# Minibinder variants against FAD assembly factor SdhE

Target, bacterial SdhE: MMAEMSEMELDNRRKRLIFRSEHRGTKEMDLLMGSFARQYLAGMSEAEVDAYEALMENPDPDIYNWITKAEPVPAEWQGPLMEKLQAHQVV

Starting binder: SNINVDEELLKKYGLRIIEDEEDYIILEITSKNGNKYRIGYFDEEPSEESIREDIEETLEHLKQQKNYPGFAPDGVDEGIEVLEKLLNQ

The predicted pose of the binder on its target:
């Protein structure tokens, strides 16, 4: 239970996703998605990473507006991942 | 790095290597105004086709953000111009 995240070896799939999360093209999305990916991707299951990858295929303005609650989250994107993203504090 | 990059592709697309690790490499285009566009390769060598695909994806993101209220990044017009020129040379 008390396993340290720093001892986890990241595979190249997760490294690529973290890189893409940090390089979205706007300062706000870079910080939001990048910090989330850094904090959570190493500990996610393959199914959770699949869900994250699928979510990231949406346009960044839509993702941002869902996370900040500026627009309602479509039913297909509601769930634990979105709740975790909405709860994530960048600062 | 185990990943080789064709020096002529770096010159052609204005790319600079900014990270060079055993199993990945990160390349960067810097505009005249200092805006930066990064491409990463993990488990694969960059090819001209993969470089063009990544530049096209970045370009599409810039155009989308430009047209969405509140999402135009700093230097978006210069970024679009630079990336289009690289694709059309």
């Amino acid at each position: 239970m008390m396993a340290e995240m720093s001892e986890m070896e990241l595979d190249n799939r997760r490294k690529r996703l973290i890189f893409r999360s940090e390089h979205r093209g706007t300062k706000e999305m870079d910080l939001l998605m990048g910090s989330f990916a850094r904090q959570y991707l190493a500990g996610m299951s393959e199914a959770e990473v699949d869900a994250y990858e699928a979510l990231m295929e949406n346009p960044d303005p839509d993702i941002y507006n869902w996370i900040t609650k500026a627009e309602p989250v479509p039913a297909e994107w509601q769930g634990p991942l979105m709740e975790k993203l909405q709860a994530h504090q960048v600062v | 790095s185990n990943i080789n990059v064709d020096e002529e592709l770096l010159k052609k697309y204005g790319l600079r290597i900014i990270e060079d690790e055993e199993d990945y490499i990160i390349l960067e285009i810097t505009s005249k105004n200092g805006n930066k566009y990064r491409i990463g390769y993990f488990d694969e060598e960059p090819s001209e086709e993969s470089i063009r695909e990544d530049i096209e994806e970045t370009l599409e993101h810039l155009k989308q953000q430009k047209n969405y209220p509140g999402f135009a990044p700093d230097g978006v017009d210069e970024g679009i111009e630079v990336l289009e020129k690289l694709l059309n040379q």

All structures and effects on binding described here were computed predictions, plausible guesses at best, and none was measured.

## The third strand and the loops

The first variant was G40->Q, at a glycine in the binder's third strand that grazed target F19. The change was predicted to hurt binding. No reliable pose emerged, possibly because a side chain there crowded F19. The starting design remained the parent, the best design so far and the basis of the next variant.

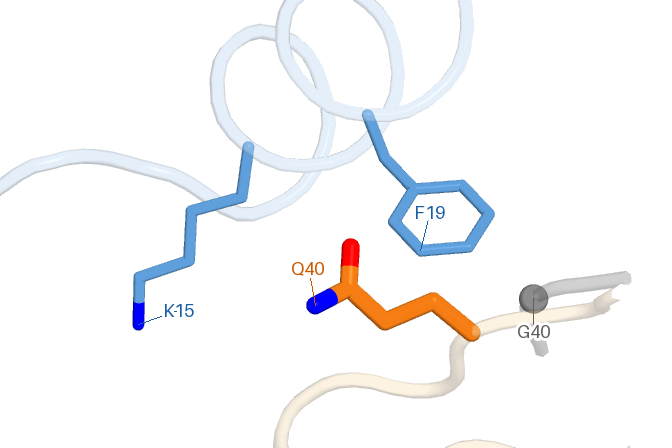
G40->Q near target K15 and F19, with the old side chain in gray, the new one in orange and target residues in blue. Throughout, dashed lines are the polar contacts of just the one model drawn; the discussion ignores those that don't recur across predictions.

In D23->E/D43->L/Q64->F, binder loop residue D23 had formed a salt bridge with target K15, loop residue D43 had rested against target N12, and Q64 in the second helix had touched target P59. This variant was predicted to bind less avidly than the parent. It could not be placed with confidence, and no single change could be blamed.

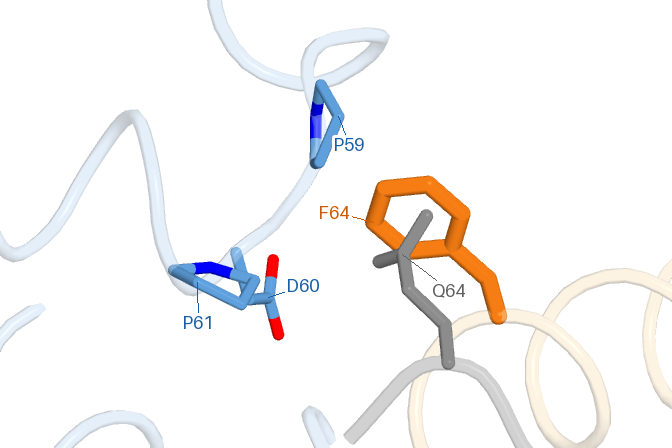
Q64->F beside target P59, D60 and P61.

R38->Q replaced a third-strand arginine that lay against target H23. Here the change kept predicted binding steady. The glutamine hydrogen-bonded to H23, apparently an even trade for the arginine's packing, and the parent retained R38.

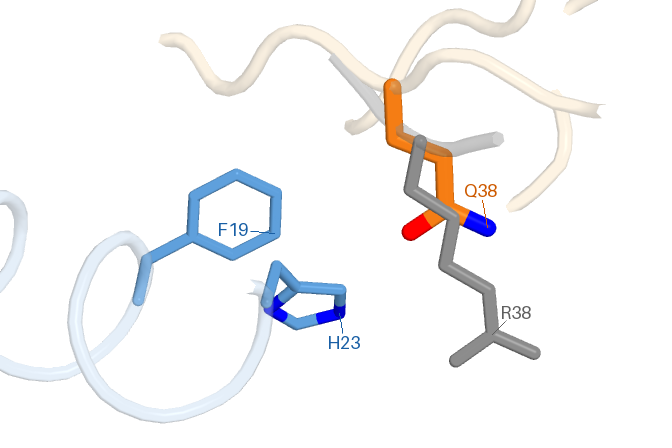
R38->Q with target F19 and H23.

Y68->Q removed a loop aromatic that sat on target P61. From what the model said, it likely diminished binding. The pose became uncertain. Aromatic rings stack well on proline, and a flexible glutamine was probably a poor substitute.

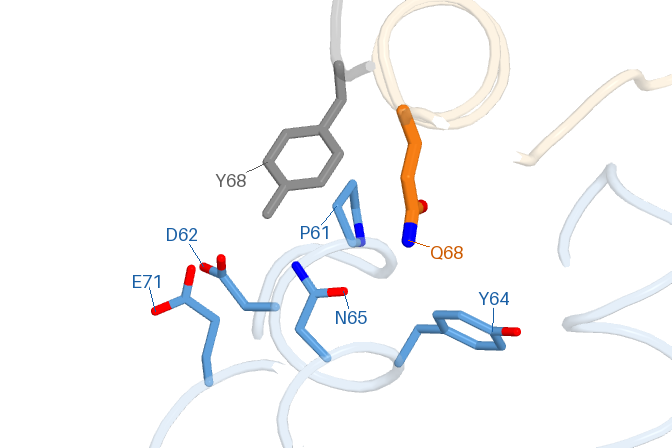
Y68->Q among target P61, D62, Y64, N65 and E71.

## The second helix and the target's arginines

Y24->G/D54->E/Q64->R altered two binder residues with no stable target contact, Y24 in the second strand and D54 in the second helix, along with Q64, which touched target P59. In simulations of the complex, this variant was predicted to bind more favorably than the parent, and it became the new parent.

Binder E54 formed salt bridges with target R16 and R20, plus a backbone hydrogen bond to R20, while binder R64 only brushed target E57. Neighboring contacts shifted too. Binder Y41 took over from F42 against target K15 and F19, binder I39 gained a backbone hydrogen bond to target R20, and binder E57 lost its salt bridge to that arginine. Glutamate's longer reach was a plausible source of the gain, though it was not tested alone.

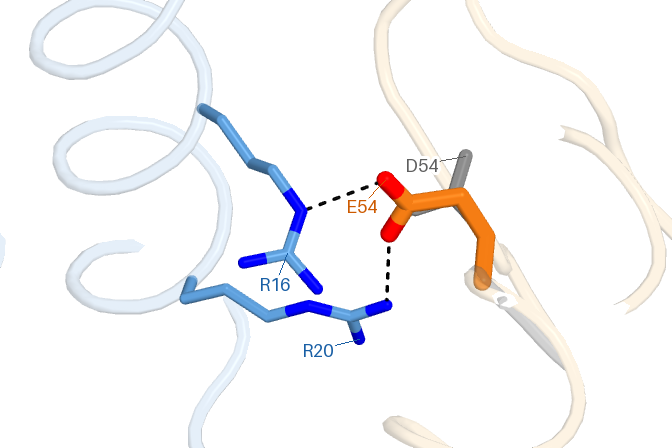
D54->E with target R16 and R20, the old binder superimposed on the new pose.

H61->L replaced a second-helix histidine that both lay against target R24 and hydrogen-bonded to its backbone. The change hurt predicted binding. Leucine kept the packing but could not make the bond. Binder Q65 moved from target D60 to the backbone of target R24, and binder R64 came close to that arginine's like charge. These costs seemed to outweigh a restored salt bridge between binder E57 and target R20.

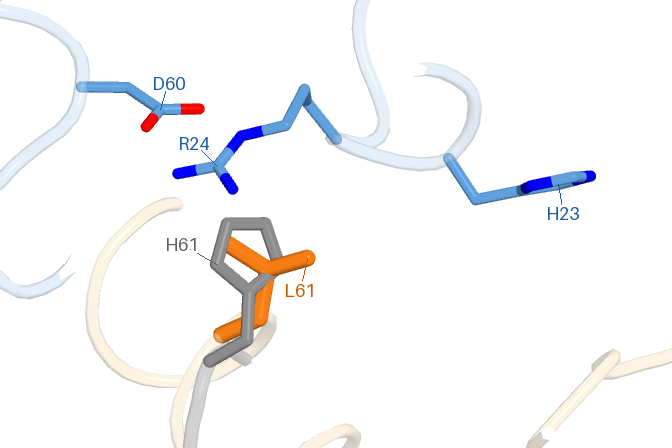
H61->L near target H23, R24 and D60.

H61->N put a smaller polar side chain at the same contact with target R24. The variant was expected to bind far less avidly than the parent. It gave no dependable pose. Taken with the leucine result, this suggested that the site needed histidine's shape as well as its hydrogen bonding.

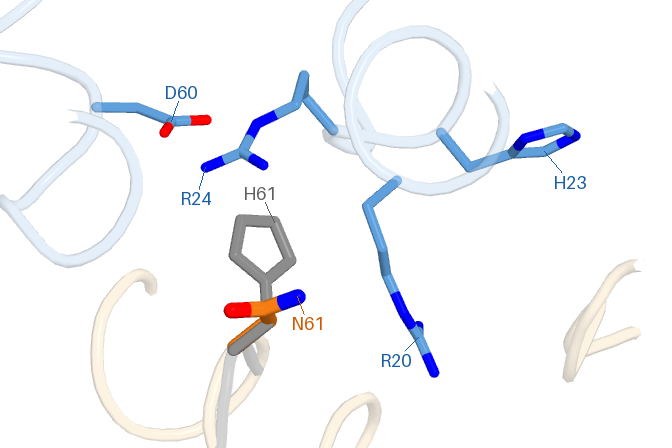
H61->N laid onto the parent's pose, with target R20, H23, R24 and D60.

In E21->K/T58->V/G70->A, binder E21 in the first strand had no lasting target contact, helix residue T58 hydrogen-bonded to target R20, and loop residue G70 grazed target T26. Here the changes raised predicted binding, and all three were carried forward. K21 and A70 made no stable contact, and V58 only skimmed target R20. Binder F42 settled against target K15, R16 and F19, while I39 and Y41 gave up their recent contacts. The reseated phenylalanine may have explained the gain, but which change caused it was unclear.

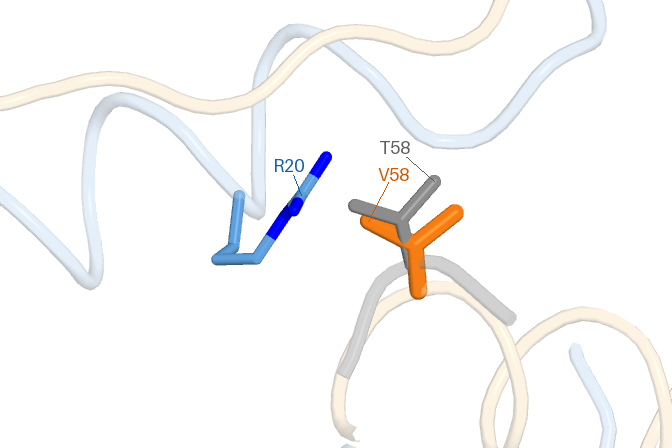
T58->V beside target R20.

## Aromatics in the strand and loop

I39->F/F42->Y/F71->I changed third-strand I39, which lightly touched target F19, and F42, which lay across target K15, R16 and F19. It also changed loop residue F71, which nestled among target M29, D60, P61 and Y64. According to the model, the combination likely diminished binding greatly. No convincing complex formed. Disturbing two aromatic contacts at once may have been too much, although the effects could not be separated.

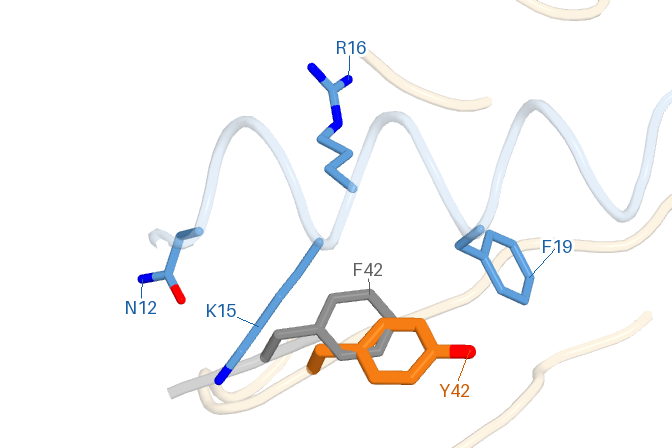
F42->Y with target N12, K15, R16 and F19.

Y41->F removed the hydroxyl from a third-strand residue that no longer held a target contact. In the simulated complex, the variant was predicted to bind more favorably than the parent, and it was kept. F41 made no stable contact either. Binder F42 gained a backbone hydrogen bond to target N12 as binder E44 lost its hydrogen bond to that residue, an exchange that did not clearly explain the result.

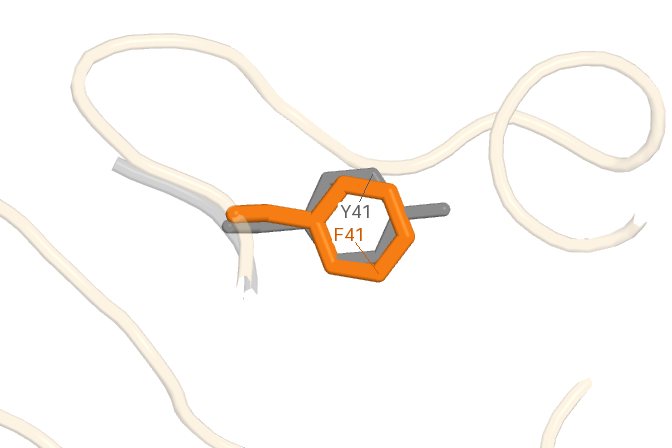
Y41->F, with no target residue near enough to be drawn.

F71->Y added a hydroxyl to the loop ring resting on target P61. The change was predicted to help binding and entered the parent. Tyrosine rested on the same proline with no new hydrogen bond to the target, so the contacts left the gain unexplained.

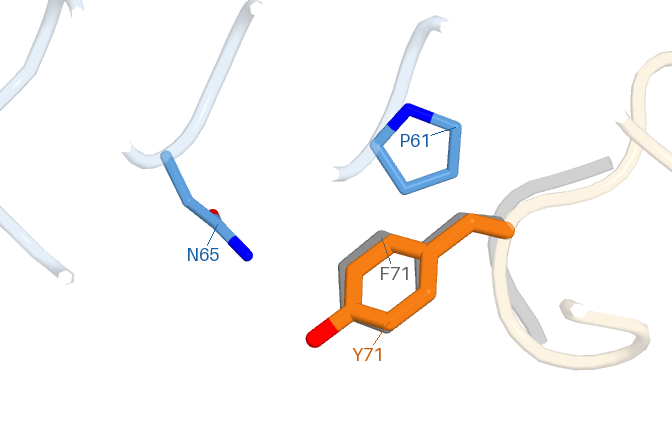
F71->Y near target P61 and N65.

## Around target D60 and P61

In E54->K/Y68->F/Y71->F, binder E54 had paired with target R16. Binder Y68 had covered target P59, P61 and D62 and hydrogen-bonded to D62, while Y71 had touched P61. The variant was predicted to bind much less avidly than the parent. Its pose was unresolved. Lysine probably repelled target R16, F68 lacked the hydroxyl for target D62, and F71 undid a favorable change, so each could have contributed.

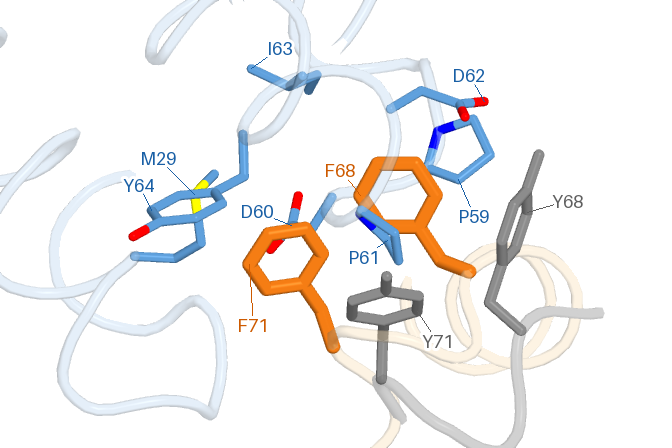
Y71->F and Y68->F laid onto the parent's pose, with target M29, P59, D60, P61, D62, I63 and Y64.

Q65->M replaced a second-helix glutamine that leaned on target D60 and hydrogen-bonded to its backbone. Here the change sharply lowered computed binding. Methionine touched both D60 and P61 of the target but made no hydrogen bond, which suggested that the amide mattered more than added nonpolar contact.

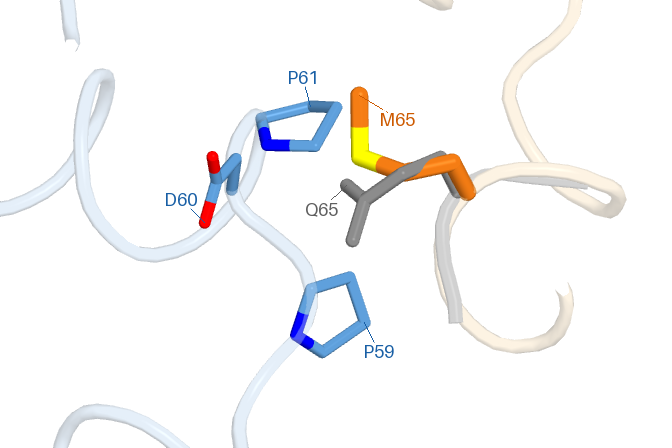
Q65->M beside target P59, D60 and P61.

E54->D/R64->Y/Q65->E altered three second-helix residues. Binder E54 formed the salt bridge to target R16, while R64 and Q65 touched target E57 and D60, respectively, and hydrogen-bonded to their backbones. The model indicated that binding was likely much diminished, and it offered no trustworthy pose. Aspartate may have fallen short of target R16, tyrosine may have missed the backbone bond, and glutamate would have brought a like charge to target D60.

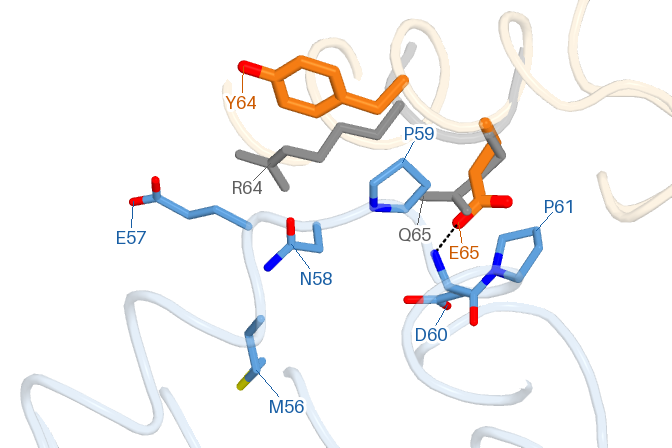
R64->Y and Q65->E along target residues M56 to P61.

## The faces toward target F19 and R24

In G40->F/D43->E/H61->E, binder G40 had grazed target F19, D43 had formed a salt bridge with target K15, and H61 had held target R24. In simulations, the variant was predicted to bind far less favorably than the parent. It could not be positioned reliably. Bulk at position 40 and loss of the histidine were both plausible causes, given the earlier single changes.

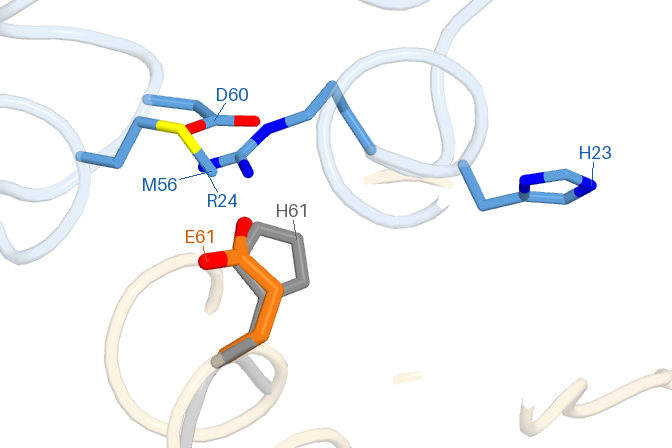
H61->E laid onto the parent's pose, with target H23, R24, M56 and D60.

R38->H/F42->M/D43->Y changed the arginine on target H23, the phenylalanine spanning target K15, R16 and F19 with a backbone bond to N12, and the aspartate paired with target K15. Together the changes were predicted to hurt binding severely. No clear pose remained, perhaps because a broad ring and a complementary charge were lost side by side.

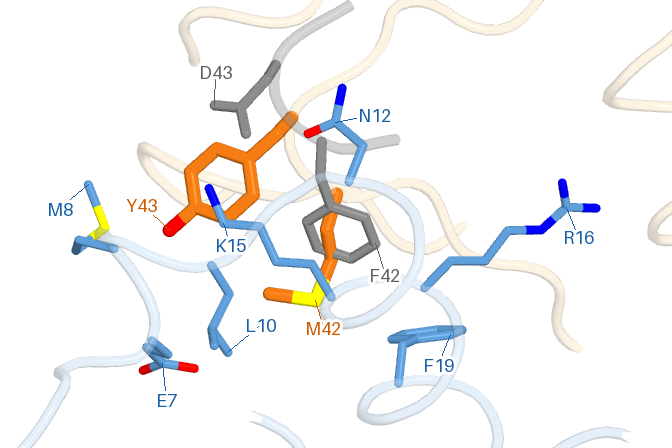
F42->M and D43->Y with target E7, M8, L10, N12, K15, R16 and F19.

H61->W enlarged the ring that lay against target R24 and bonded to its backbone. The variant was expected to bind far less avidly than the parent. Its placement was uncertain. Tryptophan can donate a hydrogen bond, but it was probably too large to reproduce histidine's geometry.

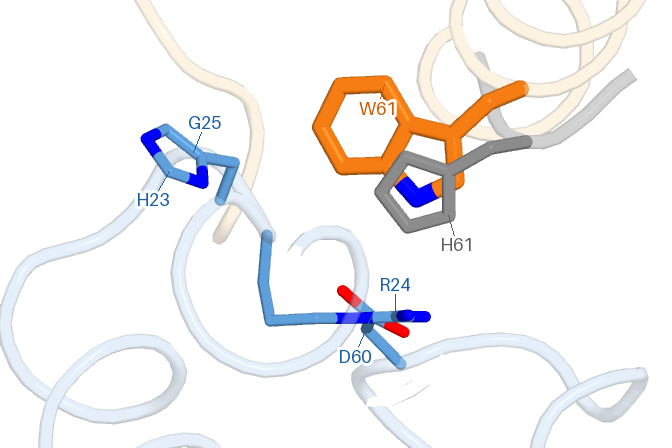
H61->W near target H23, R24, G25 and D60.

In E44->N/Q65->M/P73->S, binder loop residue E44 had brushed target N12, Q65 had bonded to the backbone of target D60, and loop residue P73 had rested on target G25 and T26. Here the changes lowered predicted binding by a large margin. N44 and S73 held no stable contact, and M65 only grazed target R24. Binder D23 lost its salt bridge to target K15, although binder E57 gained one to target R16. Q65->M had been very costly alone and may have accounted for much of the loss.

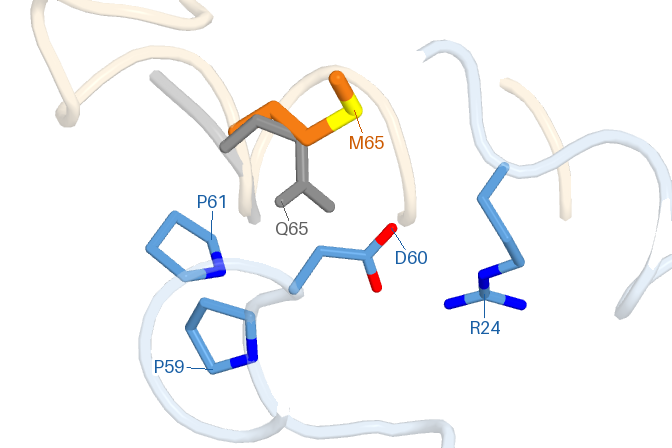
Q65->M with target R24, P59, D60 and P61.

## The interface as a whole

The best design was the parent established by F71->Y, carrying E21->K/Y24->G/Y41->F/D54->E/T58->V/Q64->R/G70->A/F71->Y. It was predicted to bind far better than the starting design, and its interface was modelled with confidence.

Final binder: SNINVDEELLKKYGLRIIEDKEDGIILEITSKNGNKYRIGFFDEEPSEESIREEIEEVLEHLKRQKNYPAYAPDGVDEGIEVLEKLLNQ

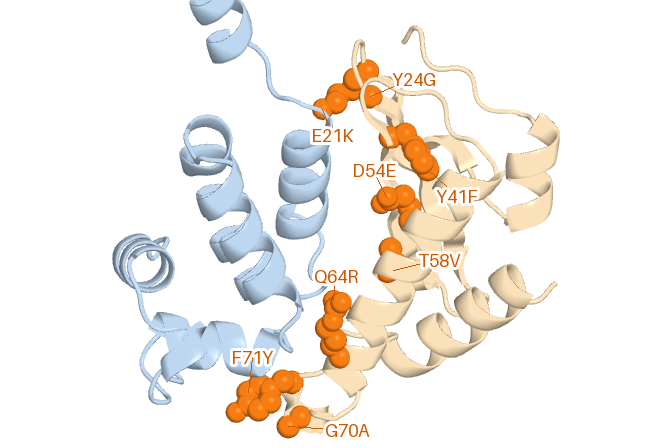
The final complex, with the target in pale blue, the binder in pale orange and side chains that differ from the start as orange spheres.

Along the target's N12 to R20 helix, the predictions favored nonpolar packing flanked by acids. Binder F42 and I26 covered target F19, with glycine at binder position 40 apparently leaving it room. Binder D23 and D43 paired with target K15, binder E54 with target R16, and binder E57 with target R20. Against target H23, either arginine or glutamine served at binder position 38.

Elsewhere they favored well-fitted hydrogen-bond donors facing the target's backbone, chiefly binder H61 for target R24 and binder Q65 for target D60. Binder R64 bonded similarly to target E57, and binder P73 covered target G25 and T26, though neither was tested alone. Around target P61, the preferred side chains were tyrosines at binder positions 68 and 71.

The predictions argued against replacing binder H61, trading the Q65 amide for a nonpolar group, adding bulk at G40 or removing the Y68 ring. On the weaker evidence of combined changes, they also disfavored altering binder F42 or removing the acids that faced the target's basic helix.